# Mutating an antibody Fv against a KTSC domain-containing protein

The target, a KTSC domain-containing protein from Pseudomonadota (possibly one domain of it): MSKLSAINMQQIESSQIHSIGHDSVSNTLAIRFKSKGEPAALYHYKNVSADEYAAFSGAESIGSHFYRNIKADTDRYPFQRINEKKDDE

The starting Fv: VH: QVQLQQSGPRLVRPSQTLSLTCAISGDSSSGNRYYVSWIRQSPSRGLEWLGRTAPQHQGDNYYAVSVKSRITVNPDTSRNQFTLQLNSVTPEDTALYYCARRTNWITVNKNHYYWGQGTLVTVSS VL: QSALTQPASVSGSPGQSITISCTGTSSDIGDGDAVSWYQQHPDKAPKVLLYDNSIRSSGVSSRFSGSKSGNTASLTISGLQAEDQADYHCSSFDEGDIRVFGGGTKLTVL

Structure prediction before any mutation:
Amino acid sequence: MSKLSAINMQQIESSQIHSIGHDSVSNTLAIRFKSKGEPAALYHYKNVSADEYAAFSGAESIGSHFYRNIKADTDRYPFQRINEKKDDE
Amino acid sequence: QVQLQQSGPRLVRPSQTLSLTCAISGDSSSGNRYYVSWIRQSPSRGLEWLGRTAPQHQGDNYYAVSVKSRITVNPDTSRNQFTLQLNSVTPEDTALYYCARRTNWITVNKNHYYWGQGTLVTVSS
Amino acid sequence: QSALTQPASVSGSPGQSITISCTGTSSDIGDGDAVSWYQQHPDKAPKVLLYDNSIRSSGVSSRFSGSKSGNTASLTISGLQAEDQADYHCSSFDEGDIRVFGGGTKLTVL
């Protein structure tokens, strides 16, 4: 039972994504999605290099980049939803 | 307020290099990454996105396939200037050229997109 | 040829509503693709009206709204005003994440 990884998040301008972050040591991309305009689930995507994160965070549309380049390739970018605070509350 | 001032020659001969400069001022509130893009507009092709560079991350350039063999954007961060070079021009490169500055990050009271005034460049003998 | 198809022109009277369409392939305007709309008055740079299909840029009137269904995005302008007379461009991304534009639509307010 591993503890949640803490990755620093920064808000972006997107209808679907609230905030993004990256850990270059673990090559982990963190995305907090929106639901009904509010911050919602946190996901971690593995195997995202620093160069891949630079392309993602610099895209003209981060949401579109995610959909086409990261979400579409689950073999290359395995992911998990991060369970936040539920076990202790 | 962020302002983008464009400069450069308005007439270039075929086969030469088109070189335009975009100077950014008033960006004192920018603590995060921003990108400088070049867009051109012509009657025959409309608006075309040419590419971008990220001056805070060396080597983070991305160019449209149609021009990537001929284009370079060179940042001079000490002067907050960005130079577009387009090699081996033809009359098909005649267009109104814009530079634009954008960011993807939410910050206090920030407009995410700023455009230069445009520079009309004619390529002809 | 533009990657995205727009009507060349549309017209409307003050106070009415009009809609400008923007159609692409599924790779240009699909489920995950984000469409932007630009307003361009004569001799001015384009101004971003909407991004991410329907989100208005700061300072843009709620008279401008956007939607996407299938491979078609739509810009709707309600309560037409004389200053709305301009060129309108849609934009999305191709398979290479390159921003692509429609051919533009000239709106005339009669």

The site included a target loop running from Gln10 to Gln16, a stretch of helix and loop from Ser57 to Ile62, and the helical Arg68. It offered two acidic side chains (Glu13 and Glu60), exposed backbone and a hydrophobic patch (Ile12, Ile20 and Ile62). Initially, CDR-H3 covered that patch, CDR-L2 met target Ser15, and CDR-L1 and CDR-L3 reached target Arg68.

All structures and outcomes here were computed, and none was measured in an assay. Numbering is sequential along each chain, so it differs from standard antibody schemes. Each round was compared with the parent sequence, meaning the best design up to that point.

## 1. Heavy-chain N104S

In the N104S variant, predicted recognition of the target was poorer than in the parent sequence. Asn104 in CDR-H3 had paired backbone to backbone with target Glu13, hydrogen-bonded to the backbone of Ser57 and Ala59, and rested against Ile62. The variant could not be placed reliably. Serine may be too short to bridge the same backbone groups.

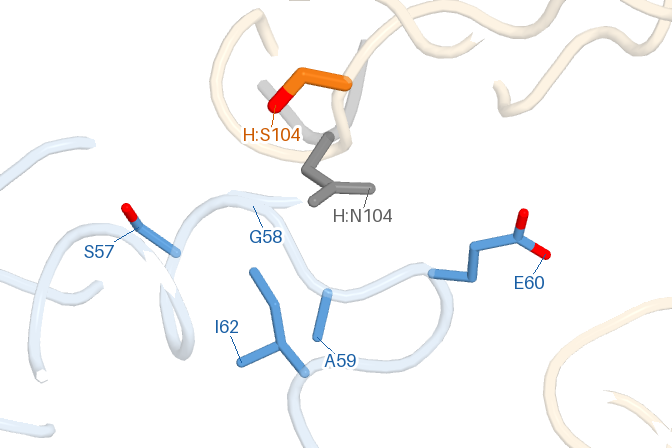
Heavy-chain N104S, with the old side chain in gray, the new one in orange, and target Ser57 to Glu60 and Ile62 in blue. Here and below, any dashes link polar atoms that lie close in one sampled model; a bond that most other predictions lack is treated as absent in the text.

## 2. Heavy-chain Y35R

Following Y35R, predicted binding was reduced. Tyr35 in CDR-H1 had lain against target Gly58 and hydrogen-bonded to its backbone. No dependable pose emerged with arginine. A flat ring probably suits this exposed backbone better than a flexible, charged side chain.

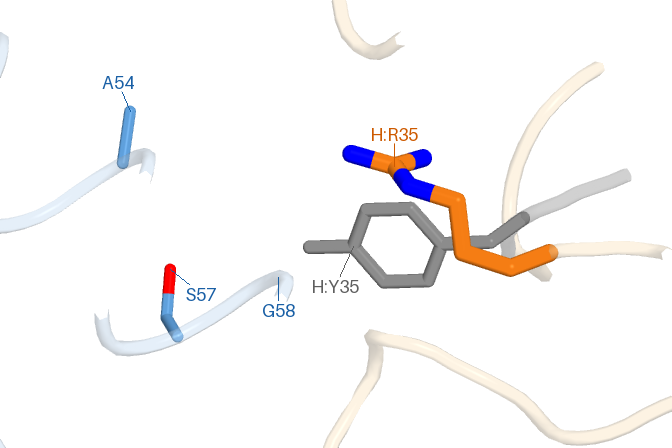
Heavy-chain Y35R beside target Ala54, Ser57 and Gly58.

## 3. Light-chain D31G

The computed outcome of D31G for target engagement was a loss. Asp31 had only grazed target Tyr67, which hardly explains the result, and the variant's placement was uncertain. Glycine here might have loosened CDR-L1.

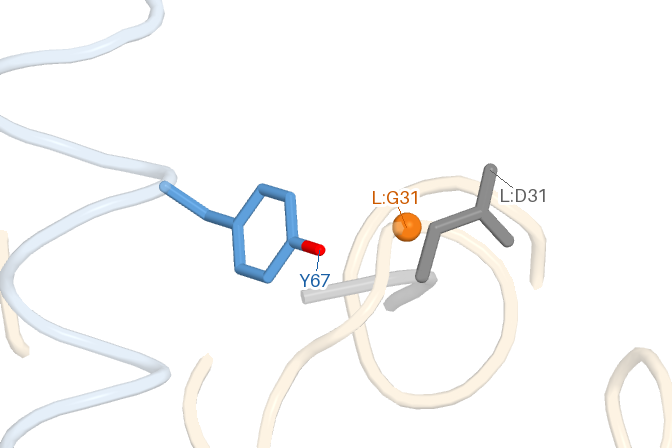
Light-chain D31G near target Tyr67.

## 4. Light-chain F93Y and R99Y

With F93Y and R99Y together, modelled recognition was poorer than in the parent sequence. In CDR-L3, Phe93 had contacted target Glu60 and Ser61 while its backbone hydrogen-bonded to Arg68. Light-chain Arg99 had formed a salt bridge with target Glu60. Losing that charge pair is a plausible cause, but there was no trustworthy pose, and neither mutation was tried alone.

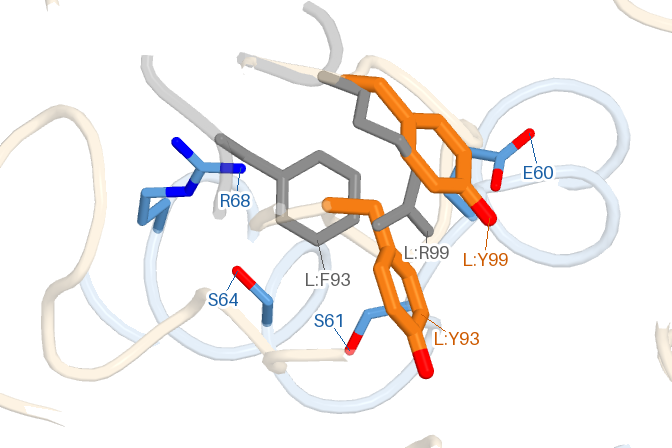
Light-chain F93Y and R99Y laid onto the parent's pose, with target Glu60, Ser61, Ser64 and Arg68.

## 5. Heavy-chain N104S and light-chain D33N

After N104S and D33N, binding was predicted to weaken. Light-chain Asp33 had made a salt bridge with target Arg68, which neutral asparagine cannot do, and the variant had no reliable placement. However, N104S had already lost on its own, so this round said little about the value of that bridge.

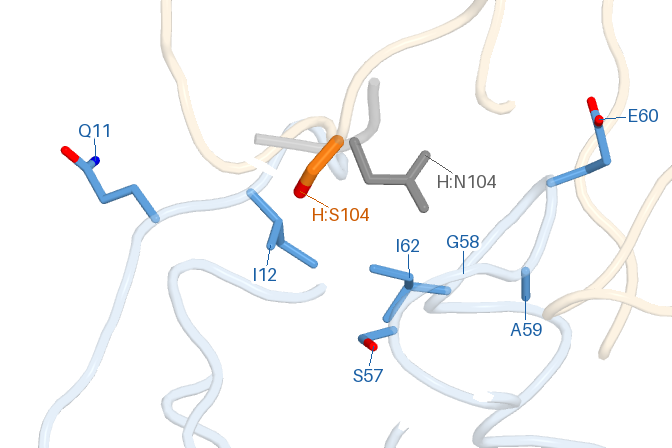
Heavy-chain N104S laid onto the parent's pose, near target Gln11, Ile12, Ser57 to Glu60 and Ile62.

## 6. Heavy-chain N32M

The outcome of N32M for predicted engagement was a loss. Asn32 in CDR-H1 had only brushed target Gln10, and the methionine variant could not be positioned with confidence. So slight a contact leaves the result unexplained.

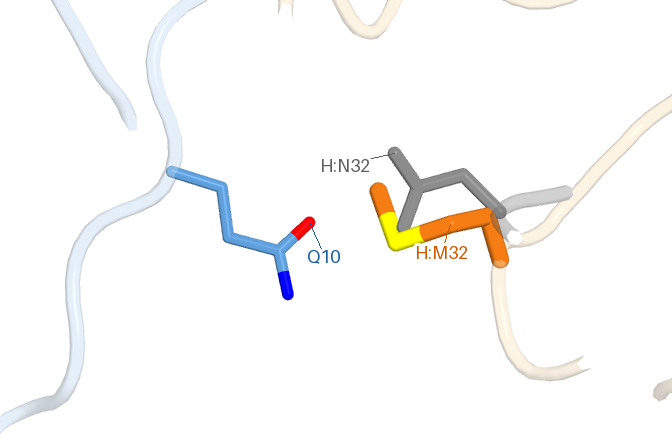
Heavy-chain N32M near target Gln10.

## 7. Light-chain D33G

In the D33G variant, predicted recognition improved over the parent sequence. The salt bridge from Asp33 in CDR-L1 to target Arg68 gave way to a faint contact between Gly33 and target Ser64. Elsewhere, heavy-chain Lys110 gained a salt bridge with target Glu13, while heavy-chain Arg102 lost its bridge with Glu60. Hydrogen bonds from heavy-chain Asn104 to the target Ser57 backbone and from light-chain Asp97 to target Asn69 also disappeared.

These trades do not obviously add up to a gain, though removing the side chain may have let the loops settle differently. D33G was carried forward.

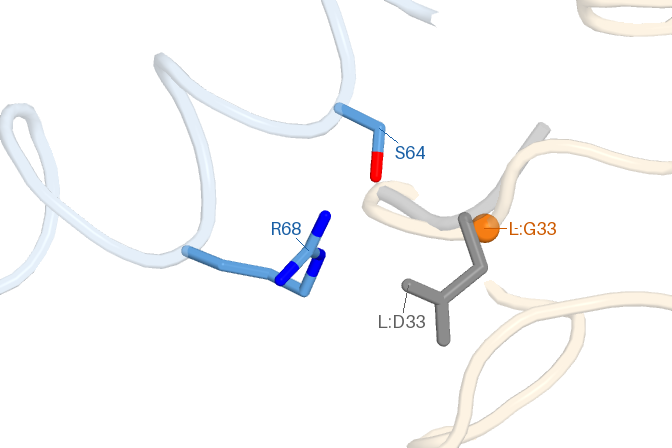
Light-chain D33G with target Ser64 and Arg68.

## 8. Light-chain D97F

Following D97F, computed binding was sharply reduced. Asp97 in CDR-L3 had made only marginal contact with target Arg68 in this parent, and the variant gave no dependable pose. That contact alone does not account for so large a drop.

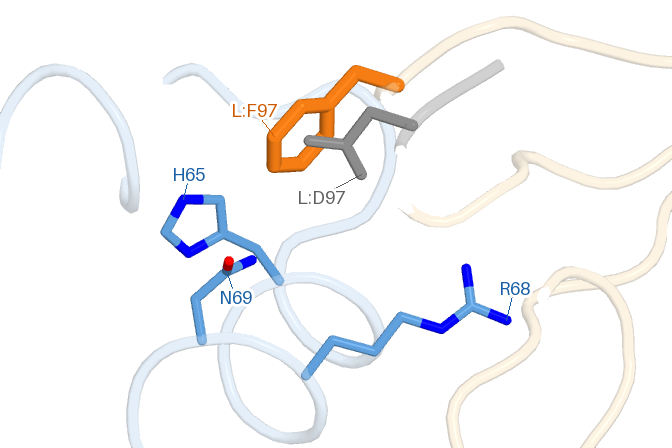
Light-chain D97F beside target His65, Arg68 and Asn69.

## 9. Heavy-chain N109Y

For modelled engagement, N109Y was a loss. Asn109 in CDR-H3 had rested against target Ile12, whereas Tyr109 found no consistent partner. The salt bridge between neighbouring heavy-chain Lys110 and target Glu13 also vanished, suggesting that the larger ring disturbed this part of the loop.

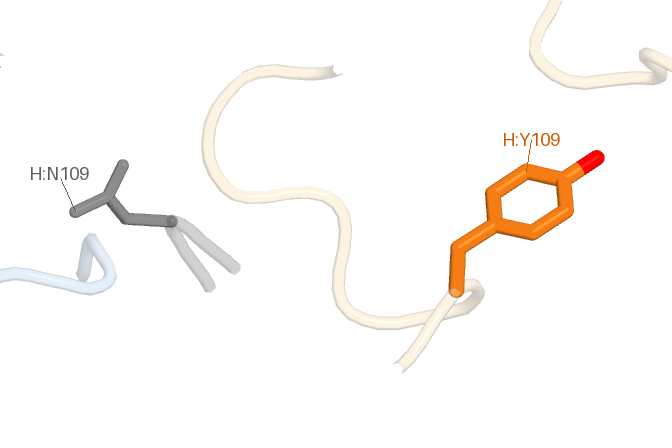
Heavy-chain N109Y with the parent laid onto the new pose and no target residue close enough to draw.

## 10. Light-chain S54N

In the S54N variant, predicted recognition was about equal to that of the parent sequence. Serine and asparagine at this CDR-L2 position both just skimmed target Ser15. Adjacent light-chain Asn53 gained a hydrogen bond to Ser15 without evident benefit, so the parent kept Ser54.

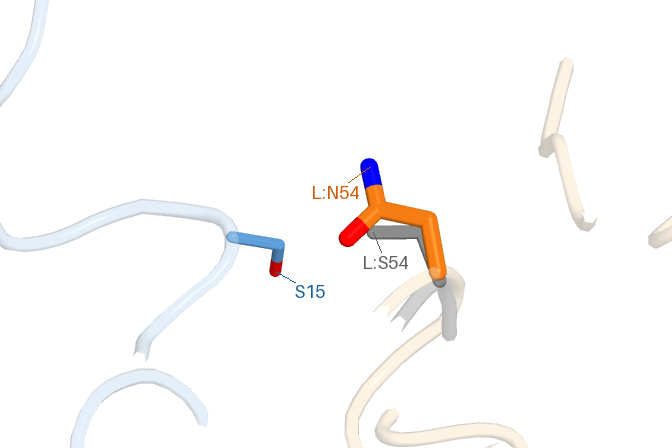
Light-chain S54N near target Ser15.

## 11. Heavy-chain T107Q and light-chain D52S

Following T107Q and D52S, predicted binding fell steeply. Thr107 in CDR-H3 had scarcely reached target Gln10, while Asp52 in CDR-L2 had sat against target Ser61 and hydrogen-bonded to it. The variant's placement was uncertain. Shortening the aspartate could have broken that bond, but the two mutations were not separated.

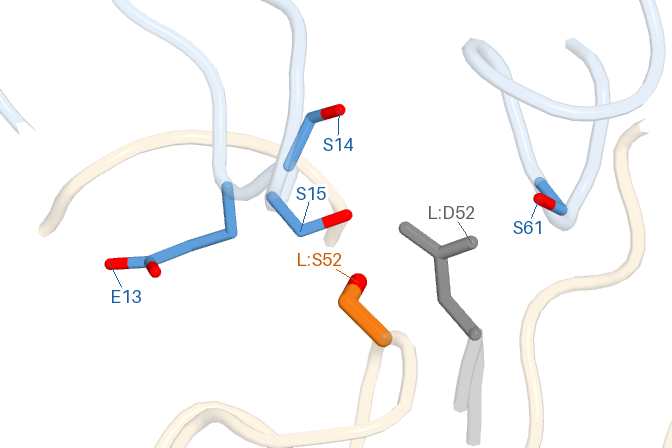
Light-chain D52S with target Glu13, Ser14, Ser15 and Ser61.

## 12. Heavy-chain N104T and light-chain G32F

The computed outcome of N104T with G32F was a large loss of engagement. Heavy-chain Asn104 had lightly touched target Ser57, Gly58 and Ala59, and the backbone of Gly32 in CDR-L1 had hydrogen-bonded to target Ser64. No reliable pose remained. Either a branched threonine or a bulky ring replacing glycine could have distorted its loop.

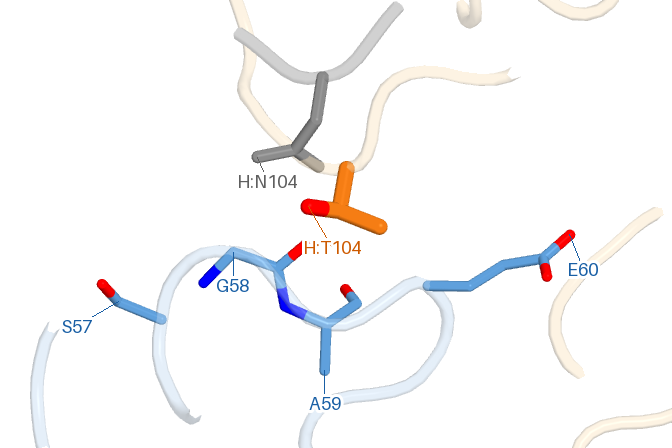
Heavy-chain N104T laid onto the parent's pose, beside target Ser57 to Glu60.

## 13. Light-chain F93L

In the F93L variant, modelled recognition improved over the parent sequence. Leu93 in CDR-L3 kept the packing against target Glu60 and recovered the backbone hydrogen bond to Arg68 that Phe93 had made at the start. Heavy-chain Arg33 and Lys110 also gained packing against target Gly58 and Glu13, respectively. A smaller hydrophobic side chain may have allowed a closer fit. F93L joined D33G in the parent sequence.

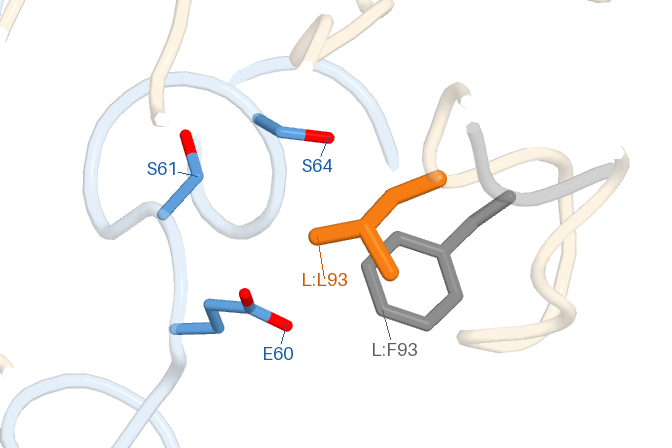
Light-chain F93L with target Glu60, Ser61 and Ser64.

## 14. Heavy-chain Y113K

Following Y113K, predicted binding was greatly reduced. Tyr113 in CDR-H3 had both leaned on target Glu60 and hydrogen-bonded to it. Lysine might seem a natural partner for glutamate, yet the variant could not be placed confidently. The ring's shape and precisely held hydroxyl probably mattered more than added charge.

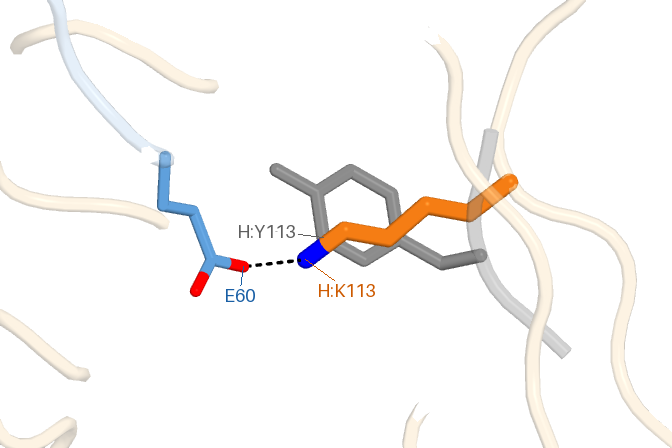
Heavy-chain Y113K beside target Glu60.

## 15. Light-chain A34D

The outcome of A34D for predicted engagement was a large improvement. Ala34 in CDR-L1 had only grazed target Ser61 and Ser64, whereas Asp34 sat against Ser61 and hydrogen-bonded to it. A carboxylate is a good acceptor for a serine hydroxyl.

The pose also shifted. In the heavy chain, Tyr35 gained packing against target Ala59 and Glu60, and Arg52 formed a salt bridge with Glu60. Heavy-chain Arg33 lost its packing against target Gly58, and heavy-chain Arg102 lost both its bond to the Gly58 backbone and its packing against Glu60. The gain may therefore reflect the rearrangement as well as the new bond. A34D was carried forward.

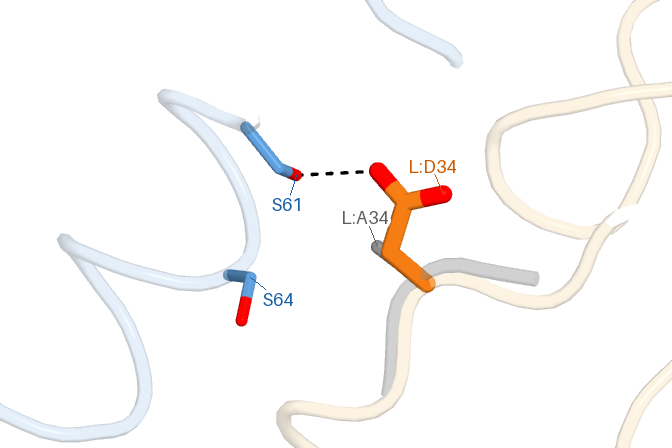
Light-chain A34D with target Ser61 and Ser64.

## 16. Light-chain D97F

In this D97F variant, computed recognition was about equal to that of the parent sequence. Asp97 no longer had a consistent target contact, while Phe97 lay against target Ser64, His65, Arg68 and Asn69. Heavy-chain Arg33 regained its packing against target Gly58, but the backbone of light-chain Ser27 lost a hydrogen bond to target Arg68.

The added contacts brought no clear advantage, and Asp97 stayed. The same mutation had been very costly in round 8, so its effect depended on the surrounding sequence.

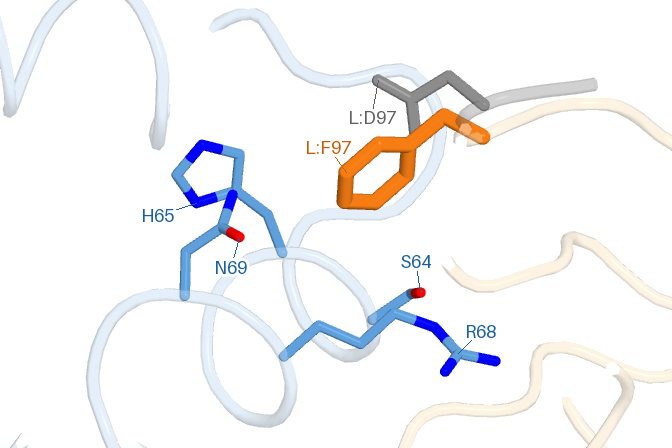
Light-chain D97F with target Ser64, His65, Arg68 and Asn69.

## 17. Heavy-chain Y35F and W105P

Following Y35F and W105P, predicted binding was enhanced. Phe35 in CDR-H1 kept its ring against target Ala59 and Glu60 but gave up tyrosine's contacts with Gly58. In CDR-H3, Trp105 had covered target Gln10, Ile12, Ile20, Ser57 and Ile62 and hydrogen-bonded to the Ser57 backbone. Pro105 instead rested against target Glu60 and Ile62 and took over the backbone pairing with Glu13 from heavy-chain Asn104, which also lost bonds to the Glu60 and Ile62 backbone.

Heavy-chain Arg33 picked up packing and a hydrogen bond at the target Gly58 backbone, and heavy-chain Arg102 returned to pack against Glu60. Proline may have favored a better-fitting loop shape, but neither mutation can be credited alone. Both were kept.

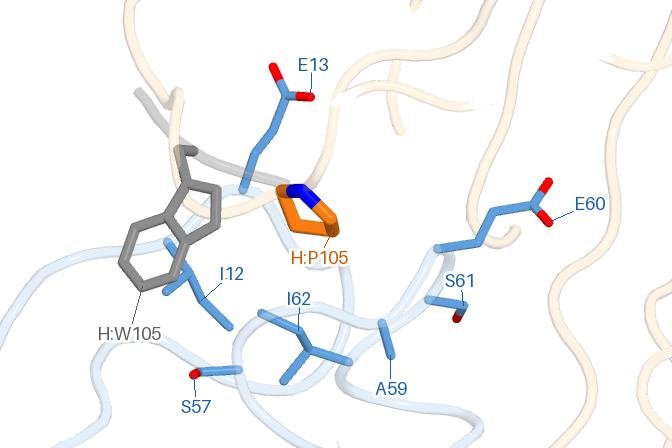
Heavy-chain W105P with target Ile12, Glu13, Ser57 and Ala59 to Ile62.

## The resulting design and what the predictions favor

The best design overall: VH: QVQLQQSGPRLVRPSQTLSLTCAISGDSSSGNRYFVSWIRQSPSRGLEWLGRTAPQHQGDNYYAVSVKSRITVNPDTSRNQFTLQLNSVTPEDTALYYCARRTNPITVNKNHYYWGQGTLVTVSS VL: QSALTQPASVSGSPGQSITISCTGTSSDIGDGGDVSWYQQHPDKAPKVLLYDNSIRSSGVSSRFSGSKSGNTASLTISGLQAEDQADYHCSSLDEGDIRVFGGGTKLTVL

It carried heavy-chain Y35F and W105P and light-chain D33G, A34D and F93L. Its predicted binding was far better than the starting Fv's, and its interface was modelled with confidence.

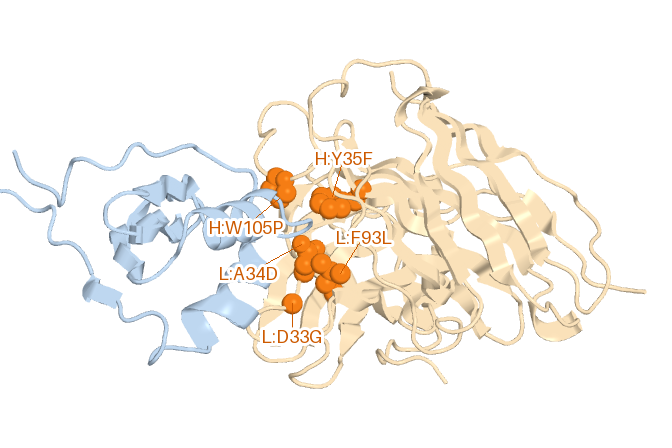
The final complex, with the target in pale blue, the Fv in pale orange and the side chains that differ from the start as orange spheres.

The predictions favored a binder centred on target Glu60 and Ser61. Heavy-chain Arg52 and Arg102 and light-chain Arg99 all formed salt bridges with Glu60, while a short hydrogen-bond acceptor facing Ser61, light-chain Asp34, gave the largest gain. Along target Ser57 to Glu60, the preferred heavy-chain residues were an aromatic at 35 and asparagine at 104. Compact nonpolar heavy-chain residues (Pro105, introduced with Phe35, plus Ile106 and Val108) covered target Ile12 and Ile62.

In the light chain, polar Tyr51, Asp52 and Asn53 hydrogen-bonded to target Glu13 through Ser15. Glycine was preferred to aspartate at light-chain 33, and leucine to phenylalanine at 93. Target Arg68 ended up held mainly by light-chain backbone, without a salt bridge.

The predictions argued against arginine at heavy-chain 35, lysine at 113, serine at 104, and the larger side chains tried at 32 and 109. They also disfavored glycine at light-chain 31, and phenylalanine at light-chain 97 was neutral at best. Overall, they favored well-placed backbone and modest side chains over extra bulk.